# Substitutions in a minibinder against a Thermotogota anti-sigma factor antagonist

The binder covers a mostly helical surface on an anti-sigma factor antagonist from Thermotogota. One helix offers small and greasy side chains followed by lysines, while a neighboring stretch mixes leucines with hydroxyl groups and more lysines. The structures and binding outcomes here are all computer predictions, not measurements.

Target sequence: MLKVNEENGWSIVHMQDELDMSNSNQFKEEVIRVLIENGKTHVALDFSSLEYIDSSGLGTVVSLHKRCKMNGGKLVIFGISQTLLKLFKLTSLDKALNLYEHKEAVFGSGKQ

Starting binder, 70 residues: MTRFERLDRIARLGVDDPEVRRIIREAAEYFGLEPSIIAEGLRKYARALREGDPEHERFRYGIENLILPP

Here is the predicted structure of the unmutated complex.
Amino acid sequence: MLKVNEENGWSIVHMQDELDMSNSNQFKEEVIRVLIENGKTHVALDFSSLEYIDSSGLGTVVSLHKRCKMNGGKLVIFGISQTLLKLFKLTSLDKALNLYEHKEAVFGSGKQ
Amino acid sequence: MTRFERLDRIARLGVDDPEVRRIIREAAEYFGLEPSIIAEGLRKYARALREGDPEHERFRYGIENLILPP
């Protein structure tokens, strides 16, 4: 079940503790159905509780990033741990994705 | 051949190999990413593999589906 709240024009999705092969496809389908197909194309993923992500989870995040952009919106990530940030940097996804340390930085980046 | 064995073979061939270039382009199209992002990730993985970096297993789990989409 997707945990979402709306704030400052963003749909903020609060991640669980893991995003992996067991749940990443269901997560992707829920974000698309509940948010993107309802015109909510500015999506902020709250990684504050996320402790583990594998390549399936990374692929899901990238796919959602693509989907938001193709619909005129934007996907951003905030609250990422240093451990997970290292993984994004190792895969160079830090250069493709919009990563922020804190939620407040997302609101300051503009919502255009 | 396992997906990890295939990944390591791709990394050893390198980003200039014609087959590897095709693999990168296909993955880039699948994810909507610039091919250069995927190529850079593969270069970093290849370096970790060559150097025996103890973190290469975590890297492998992070990069596998980006190089070889499901």
């Amino acid at each position: 079940m997707l945990k979402v709240n709306e704030e400052n024009g963003w749909s903020i999705v609060h991640m669980q503790d893991e995003l992996d092969m067991s749940n990443s496809n269901q997560f992707k389908e829920e974000v698309i159905r509940v948010l993107i197909e309802n015109g909510k194309t500015h999506v902020a993923l709250d990684f504050s509780s996320l402790e583990y992500i594998d390549s399936s989870g990374l692929g899901t995040v990238v796919s959602l990033h693509k989907r938001c952009k193709m619909n005129g919106g934007k996907l951003v990530i905030f609250g990422i741990s240093q451990t997970l940030l290292k993984l994004f940097k190792l895969t160079s996804l830090d250069k493709a994705l919009n990563l922020y340390e804190h939620k407040e930085a997302v609101f300051g980046s503009g919502k255009q | 051949m396992t997906r990890f064995e295939r990944l390591d073979r791709i990394a050893r061939l390198g980003v200039d190999d014609p087959e590897v270039r095709r693999i990168i382009r296909e993955a880039a199209e699948y994810f909507g990413l610039e091919p250069s992002i995927i190529a850079e990730g593969l270069r970093k993985y290849a370096r970790a593999l060559r150097e025996g970096d103890p973190e290469h297993e975590r890297f492998r789990y992070g990069i596998e589906n980006l190089i070889l989409p499901p």

Each mutant is built on, and compared with, the working design, meaning the best one so far. Substitutions always refer to the binder.

## 1. F31T and N65L

Phe31, in binder helix 2, rests against target Gly59 and Val62. Asn65, in helix 4, hydrogen-bonds to target Ser55 and Ser56.

The mutant ranks lower and is dropped. It has no reliable bound position, so new contacts cannot be read. Threonine may be too small to replace the ring, but the two substitutions cannot be judged separately.

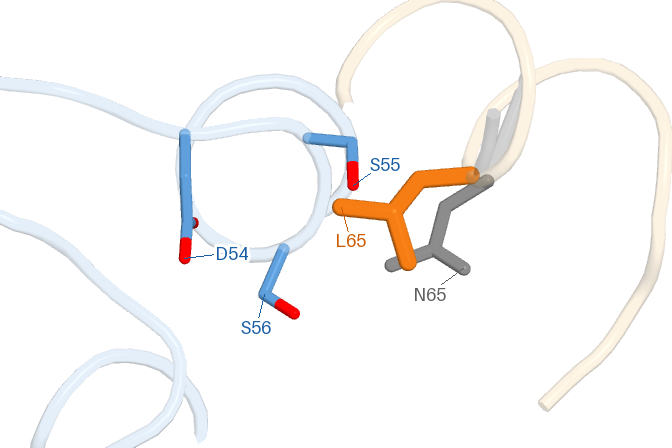
N65L near target Asp54, Ser55 and Ser56, overlaid on the starting pose, with the old side chain gray, the new one orange and target residues blue. Only one of the repeated predictions is pictured each time, with dashes for its possible hydrogen bonds; the text counts only contacts that most of the models share.

## 2. F31W and F59Q

Phe31 again starts on target Gly59 and Val62, while Phe59, in helix 4, lies against target Leu90 and Thr91.

Predicted binding is stronger, and both substitutions enter the working design. Trp31 covers the same two residues, Gln59 keeps the Leu90 contact, and binder Asn65 loses its bond to target Ser56. A target glycine leaves room for a broad ring, which may suit tryptophan, though either change could be responsible.

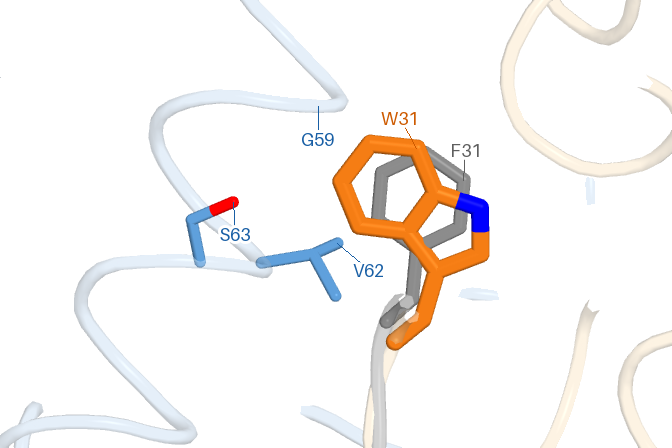
F31W beside target Gly59, Val62 and Ser63.

## 3. E64L

Glu64, in helix 4, only grazes target Ser55.

The mutant ranks far lower, with no dependable docking, so Glu64 stays. So faint a contact does not explain the result. Perhaps the glutamate supports the binder's own structure or complements a lysine-rich target surface.

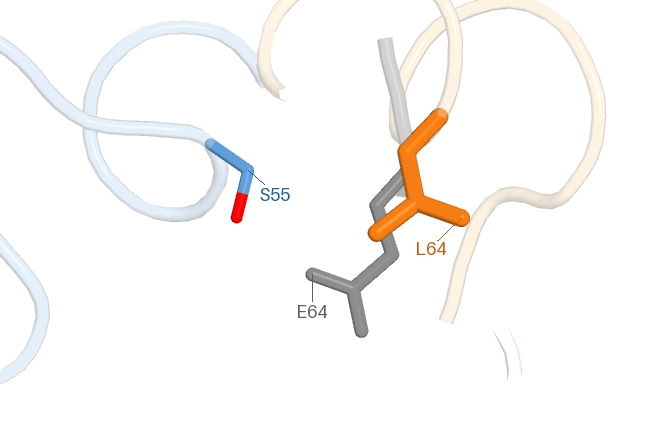
E64L near target Ser55.

## 4. E40D

In the working design, Glu40 of helix 3 leans on target Ser92.

The modelled interface improves, and Asp40 is kept. It still touches Ser92, but also hydrogen-bonds to it and forms a salt bridge with target Lys95. The shorter side chain probably places its carboxylate where it can serve both partners. Binder Asn65 also gains a hydrogen bond to target Ser55.

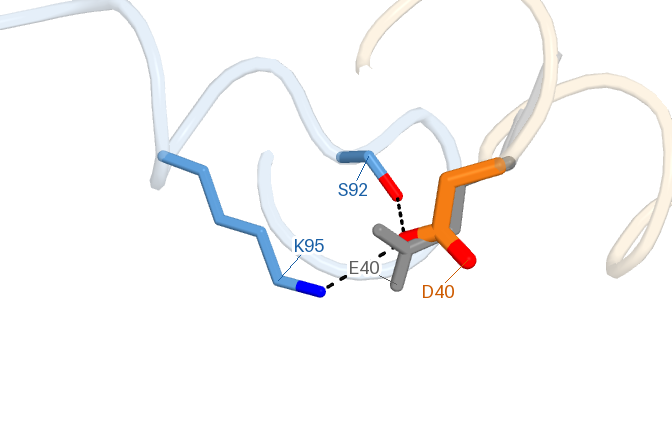
E40D with target Ser92 and Lys95.

## 5. I37L

Ile37, in helix 3, nestles against target Ser92, Lys95 and Ala96.

Predicted affinity falls sharply, and isoleucine stays. Leu37 reaches Ser92 and Ala96 but misses Lys95. Farther away, binder Trp31 loses target Val62 and binder Tyr30 loses its backbone bond to target Lys66, although Asn65 gains hydrogen bonds. The two isomers branch at different carbons, and that shape difference seems to shift how the binder sits.

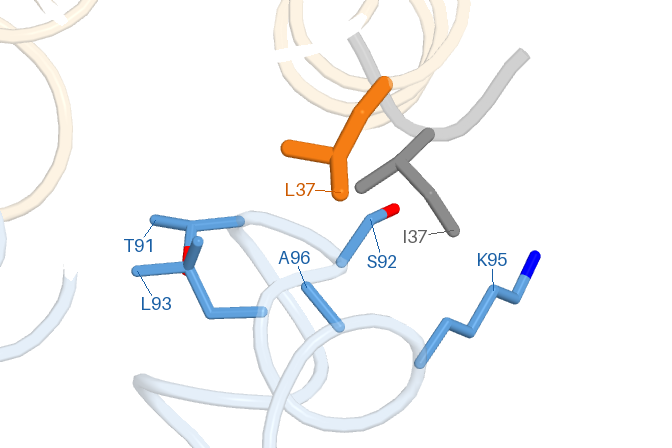
I37L among target Thr91, Ser92, Leu93, Lys95 and Ala96.

## 6. K44E and E55D

Lys44, in helix 3, hydrogen-bonds to the target's Lys89 backbone and Ser92, touches Leu90, and sits near the like charge of Lys95. Glu55, in helix 4, forms a salt bridge with target Lys86.

The calculation strongly disfavors the pair, and neither is kept. Glu44 merely brushes Leu90, Asp55 has no lasting target contact, and binder Leu66 leaves target Leu93. A carboxylate cannot donate a hydrogen bond to a backbone carbonyl, which plausibly hurts, but the lost salt bridge may contribute too.

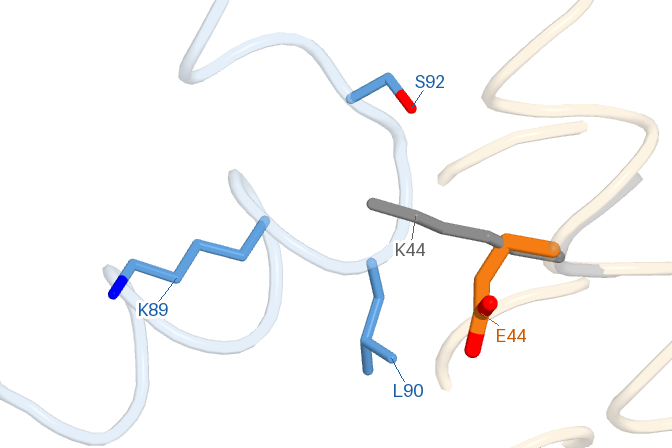
K44E facing target Lys89, Leu90 and Ser92.

## 7. K44A

This time Lys44, with its bonds to target Lys89 and Ser92 and its contact with Leu90, changes alone.

Predicted binding is much weaker, so lysine remains. Ala44 scarcely reaches Leu90, and a new backbone bond from binder Gly41 to target Ser92 does not compensate. Lysine's reach and hydrogen bonds apparently outweigh any repulsion from target Lys95.

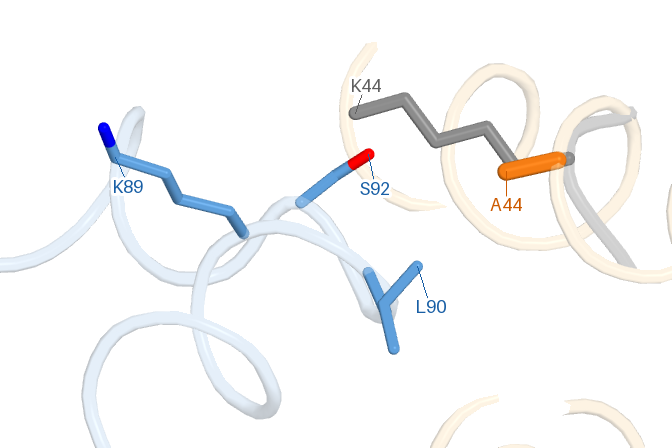
K44A facing target Lys89, Leu90 and Ser92.

## 8. I37V and D40L

Ile37 contacts target Ser92, Lys95 and Ala96. One helical turn along, Asp40 bonds to Ser92 and pairs with Lys95.

This mutant ranks far lower and is discarded. The prediction settles on no trustworthy pose. Valine trims the packing surface, and leucine can make neither of aspartate's polar interactions, so either could be the cause.

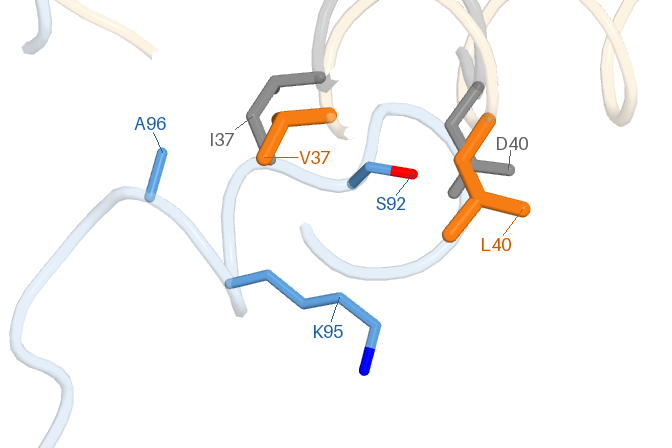
I37V and D40L near target Ser92, Lys95 and Ala96.

## 9. G62A and N65L

Gly62, in helix 4, lies just within reach of target Leu58, Leu87 and Thr91. Asn65 touches and hydrogen-bonds to target Ser55.

Predicted affinity rises, and both substitutions carry forward. Ala62 lightly touches target Ser55, Leu58 and Thr91, Leu65 rests on Ser55, and the backbone of binder Gly32 gains a bond to target Lys69. Alanine may steady the helix and fill a little space, though its share is unknown. N65L was also in mutant 1, so leucine is evidently acceptable here, at least in this setting.

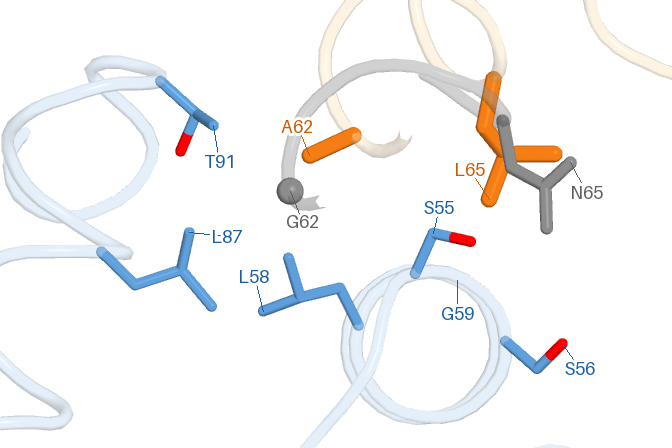
N65L and G62A with target Ser55, Ser56, Leu58, Gly59, Leu87 and Thr91.

## 10. I10A and I63L

Ile10, in helix 1, has no persistent contact with the target. Ile63, in helix 4, sits against target Thr91.

The modelled interface deteriorates, and the working design stands. Ala10 remains clear of the target and Leu63 still meets Thr91, but binder Gln59 loses a hydrogen bond it had been making to the backbone of target Leu90. Either substitution might have nudged the binder's helices.

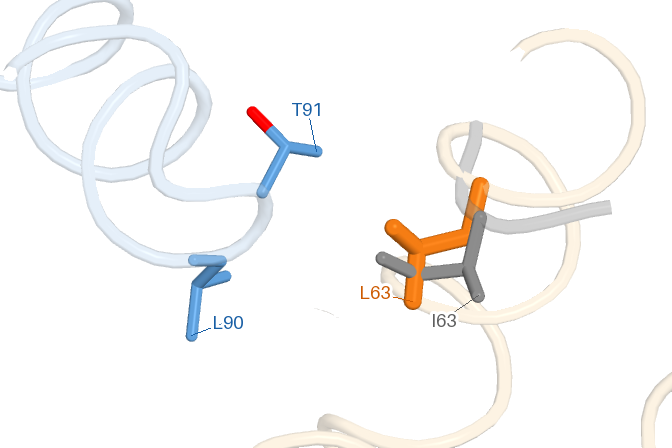
I63L beside target Leu90 and Thr91.

## 11. W31F and E55S

Trp31 spans target Gly59 and Val62, while Glu55 now only skims target Lys86.

Predicted binding weakens greatly, and both are rejected. Phe31 holds Val62 alone, Ser55 of the binder grazes target Leu90, and the Gln59 bond to that leucine's backbone disappears. The result fits a preference for the larger ring, but removing an acid near Lys86 could also matter.

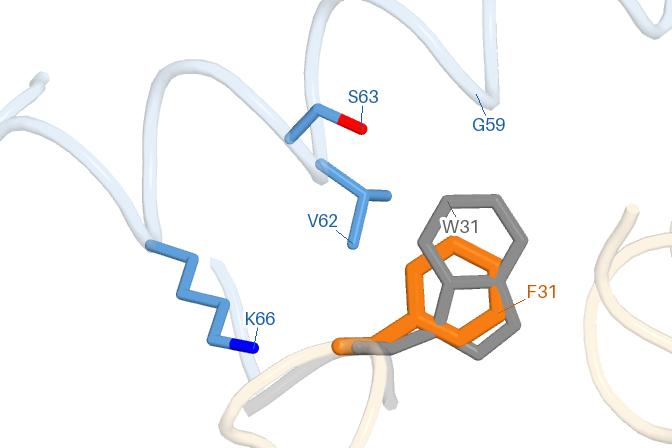
W31F against target Gly59, Val62, Ser63 and Lys66.

## 12. D40E and Q59I

Asp40 engages target Ser92 and Lys95. Gln59 lies on target Leu90 and hydrogen-bonds to its backbone.

The mutant is heavily disfavored by the calculation and is set aside. Glu40 keeps the salt bridge but not the Ser92 hydrogen bond, and Ile59 touches Leu90 without bonding to it. Mutant 4 already favored aspartate over glutamate, so that reversal probably explains some of the drop. Isoleucine's share is uncertain.

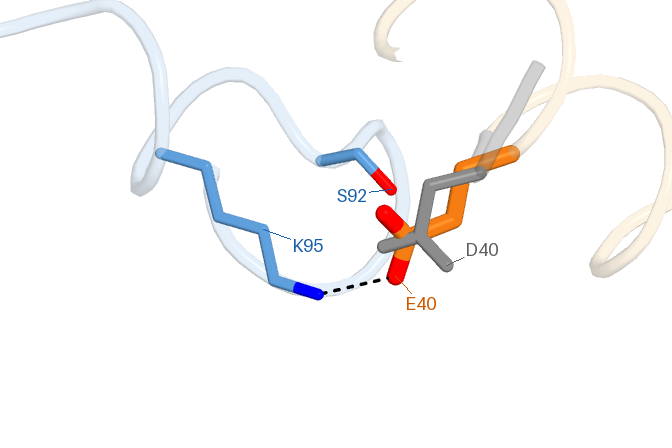
D40E with target Ser92 and Lys95.

## 13. I63L

Ile63, which contacts target Thr91, is now replaced on its own.

Predicted affinity falls, so isoleucine is retained. Leu63 hardly reaches Thr91, and binder Gly32 loses its bond to target Lys69, although binder Glu55 gains contact with target Lys86. Isoleucine's shape seems to fit better, and I63L could account for mutant 10 without any effect from I10A.

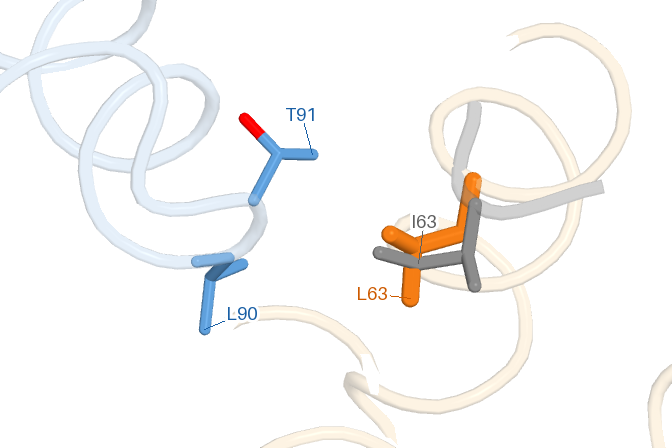
I63L alone, beside target Leu90 and Thr91.

## 14. G41L and R58L

Gly41, in helix 3, is at the edge of contact with target Thr91 and Ser92. Arg58, in helix 4, brushes target Thr83 and Leu87.

The modelled interface deteriorates badly, and neither is adopted. Leu58 of the binder does settle on target Leu87 and Leu90, but Leu41 only skims Leu90. Meanwhile, binder Gln59 loses its hydrogen bond and Ile63 leaves target Thr91. Bulk in place of glycine may push the surfaces apart, though this pair does not isolate that effect.

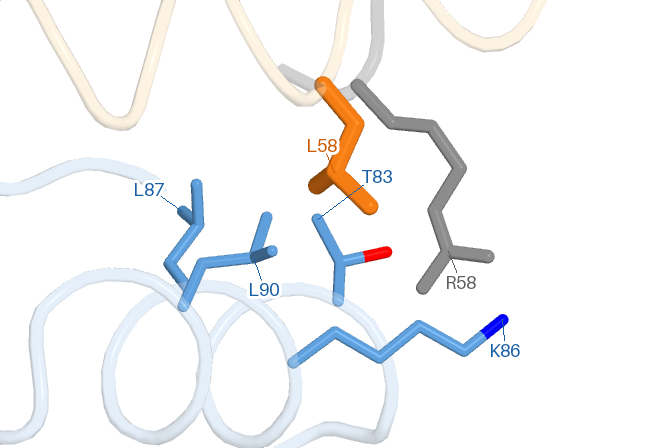
R58L near target Thr83, Lys86, Leu87 and Leu90, with the previous binder overlaid on the mutant's pose.

## 15. K44R

Lys44 donates hydrogen bonds to the target's Lys89 backbone and Ser92 while lying along Leu90.

The mutant ranks lower, and Lys44 stays. Arg44 keeps the Lys89 bond and adds a salt bridge to target Asp94, but it touches Ser92 without bonding and leaves Leu90. Keeping a long, positive hydrogen-bond donor probably explains why the loss is milder than with alanine, yet lysine appears to fit best.

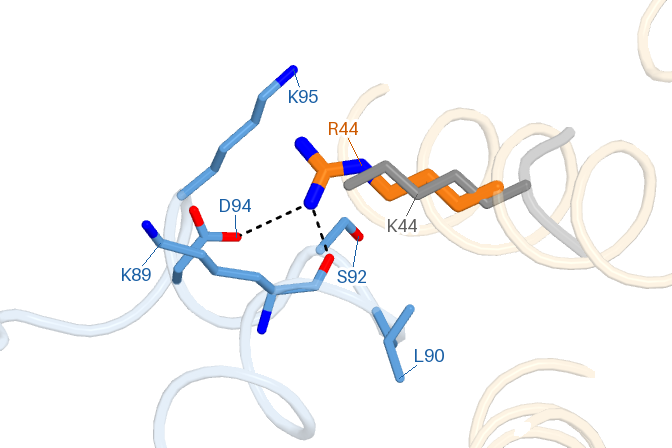
K44R among target Lys89, Leu90, Ser92, Asp94 and Lys95.

## 16. Y30R

Tyr30, in helix 2, hydrogen-bonds to target Lys66 through its backbone.

Predicted binding is essentially unchanged, and the working design keeps tyrosine. Arg30 makes the same bond, as expected for a contact that does not use the side chain.

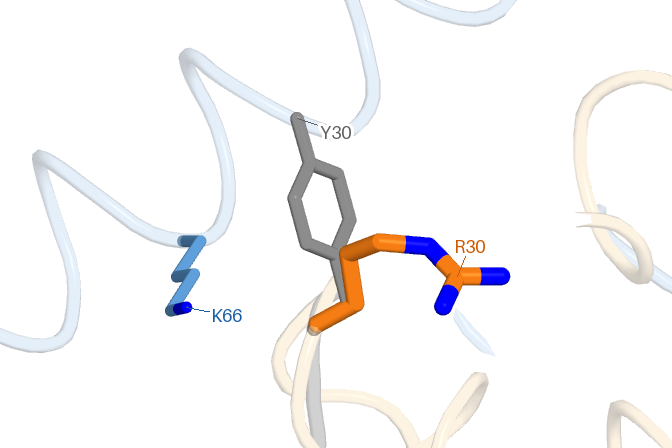
Y30R next to target Lys66.

## What this target wants from a binder

The best design is mutant 9, carrying F31W, E40D, F59Q, G62A and N65L. It ranks far above the start, and its interface is predicted with confidence.

Final sequence: MTRFERLDRIARLGVDDPEVRRIIREAAEYWGLEPSIIADGLRKYARALREGDPEHERQRYAIELLILPP

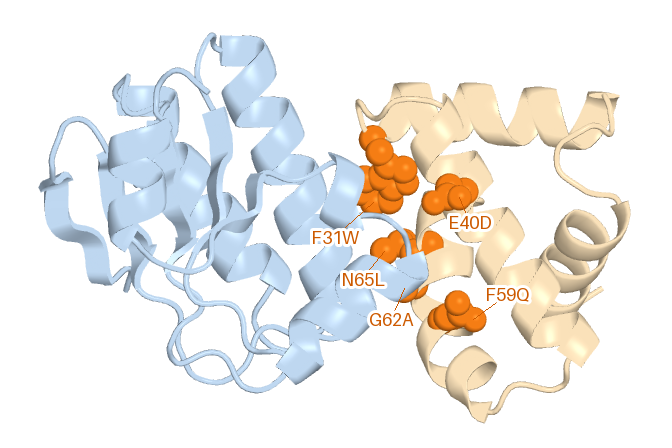
The whole final complex, with the target pale blue, the binder pale orange and side chains that differ from the start as orange spheres.

The predictions favor a broad aromatic at binder position 31, over target Gly59 and Val62, with Leu33 alongside. The backbones of binder residues 29, 30 and 32 accept hydrogen bonds from target Lys66 and Lys69.

Around target Ser92, they favor exact side-chain geometry: isoleucine at 37 against Lys95 and Ala96, aspartate at 40 for Ser92 and Lys95, and lysine at 44 for Ser92 and the Lys89 backbone.

In binder helix 4, the favored arrangement puts Gln59 on target Leu90, Ile63 on Thr91, Leu65 on Ser55 and Leu66 on Leu93, with a small residue at 62. The evidence for positions 31, 59, 62 and 65 comes only from paired substitutions.

The calculations argue against leucine at 37, 63 or 64, against replacing Lys44, and, less certainly, against bulk at 41. Even conservative swaps can lower predicted affinity here, and a new contact helps little if it displaces existing ones.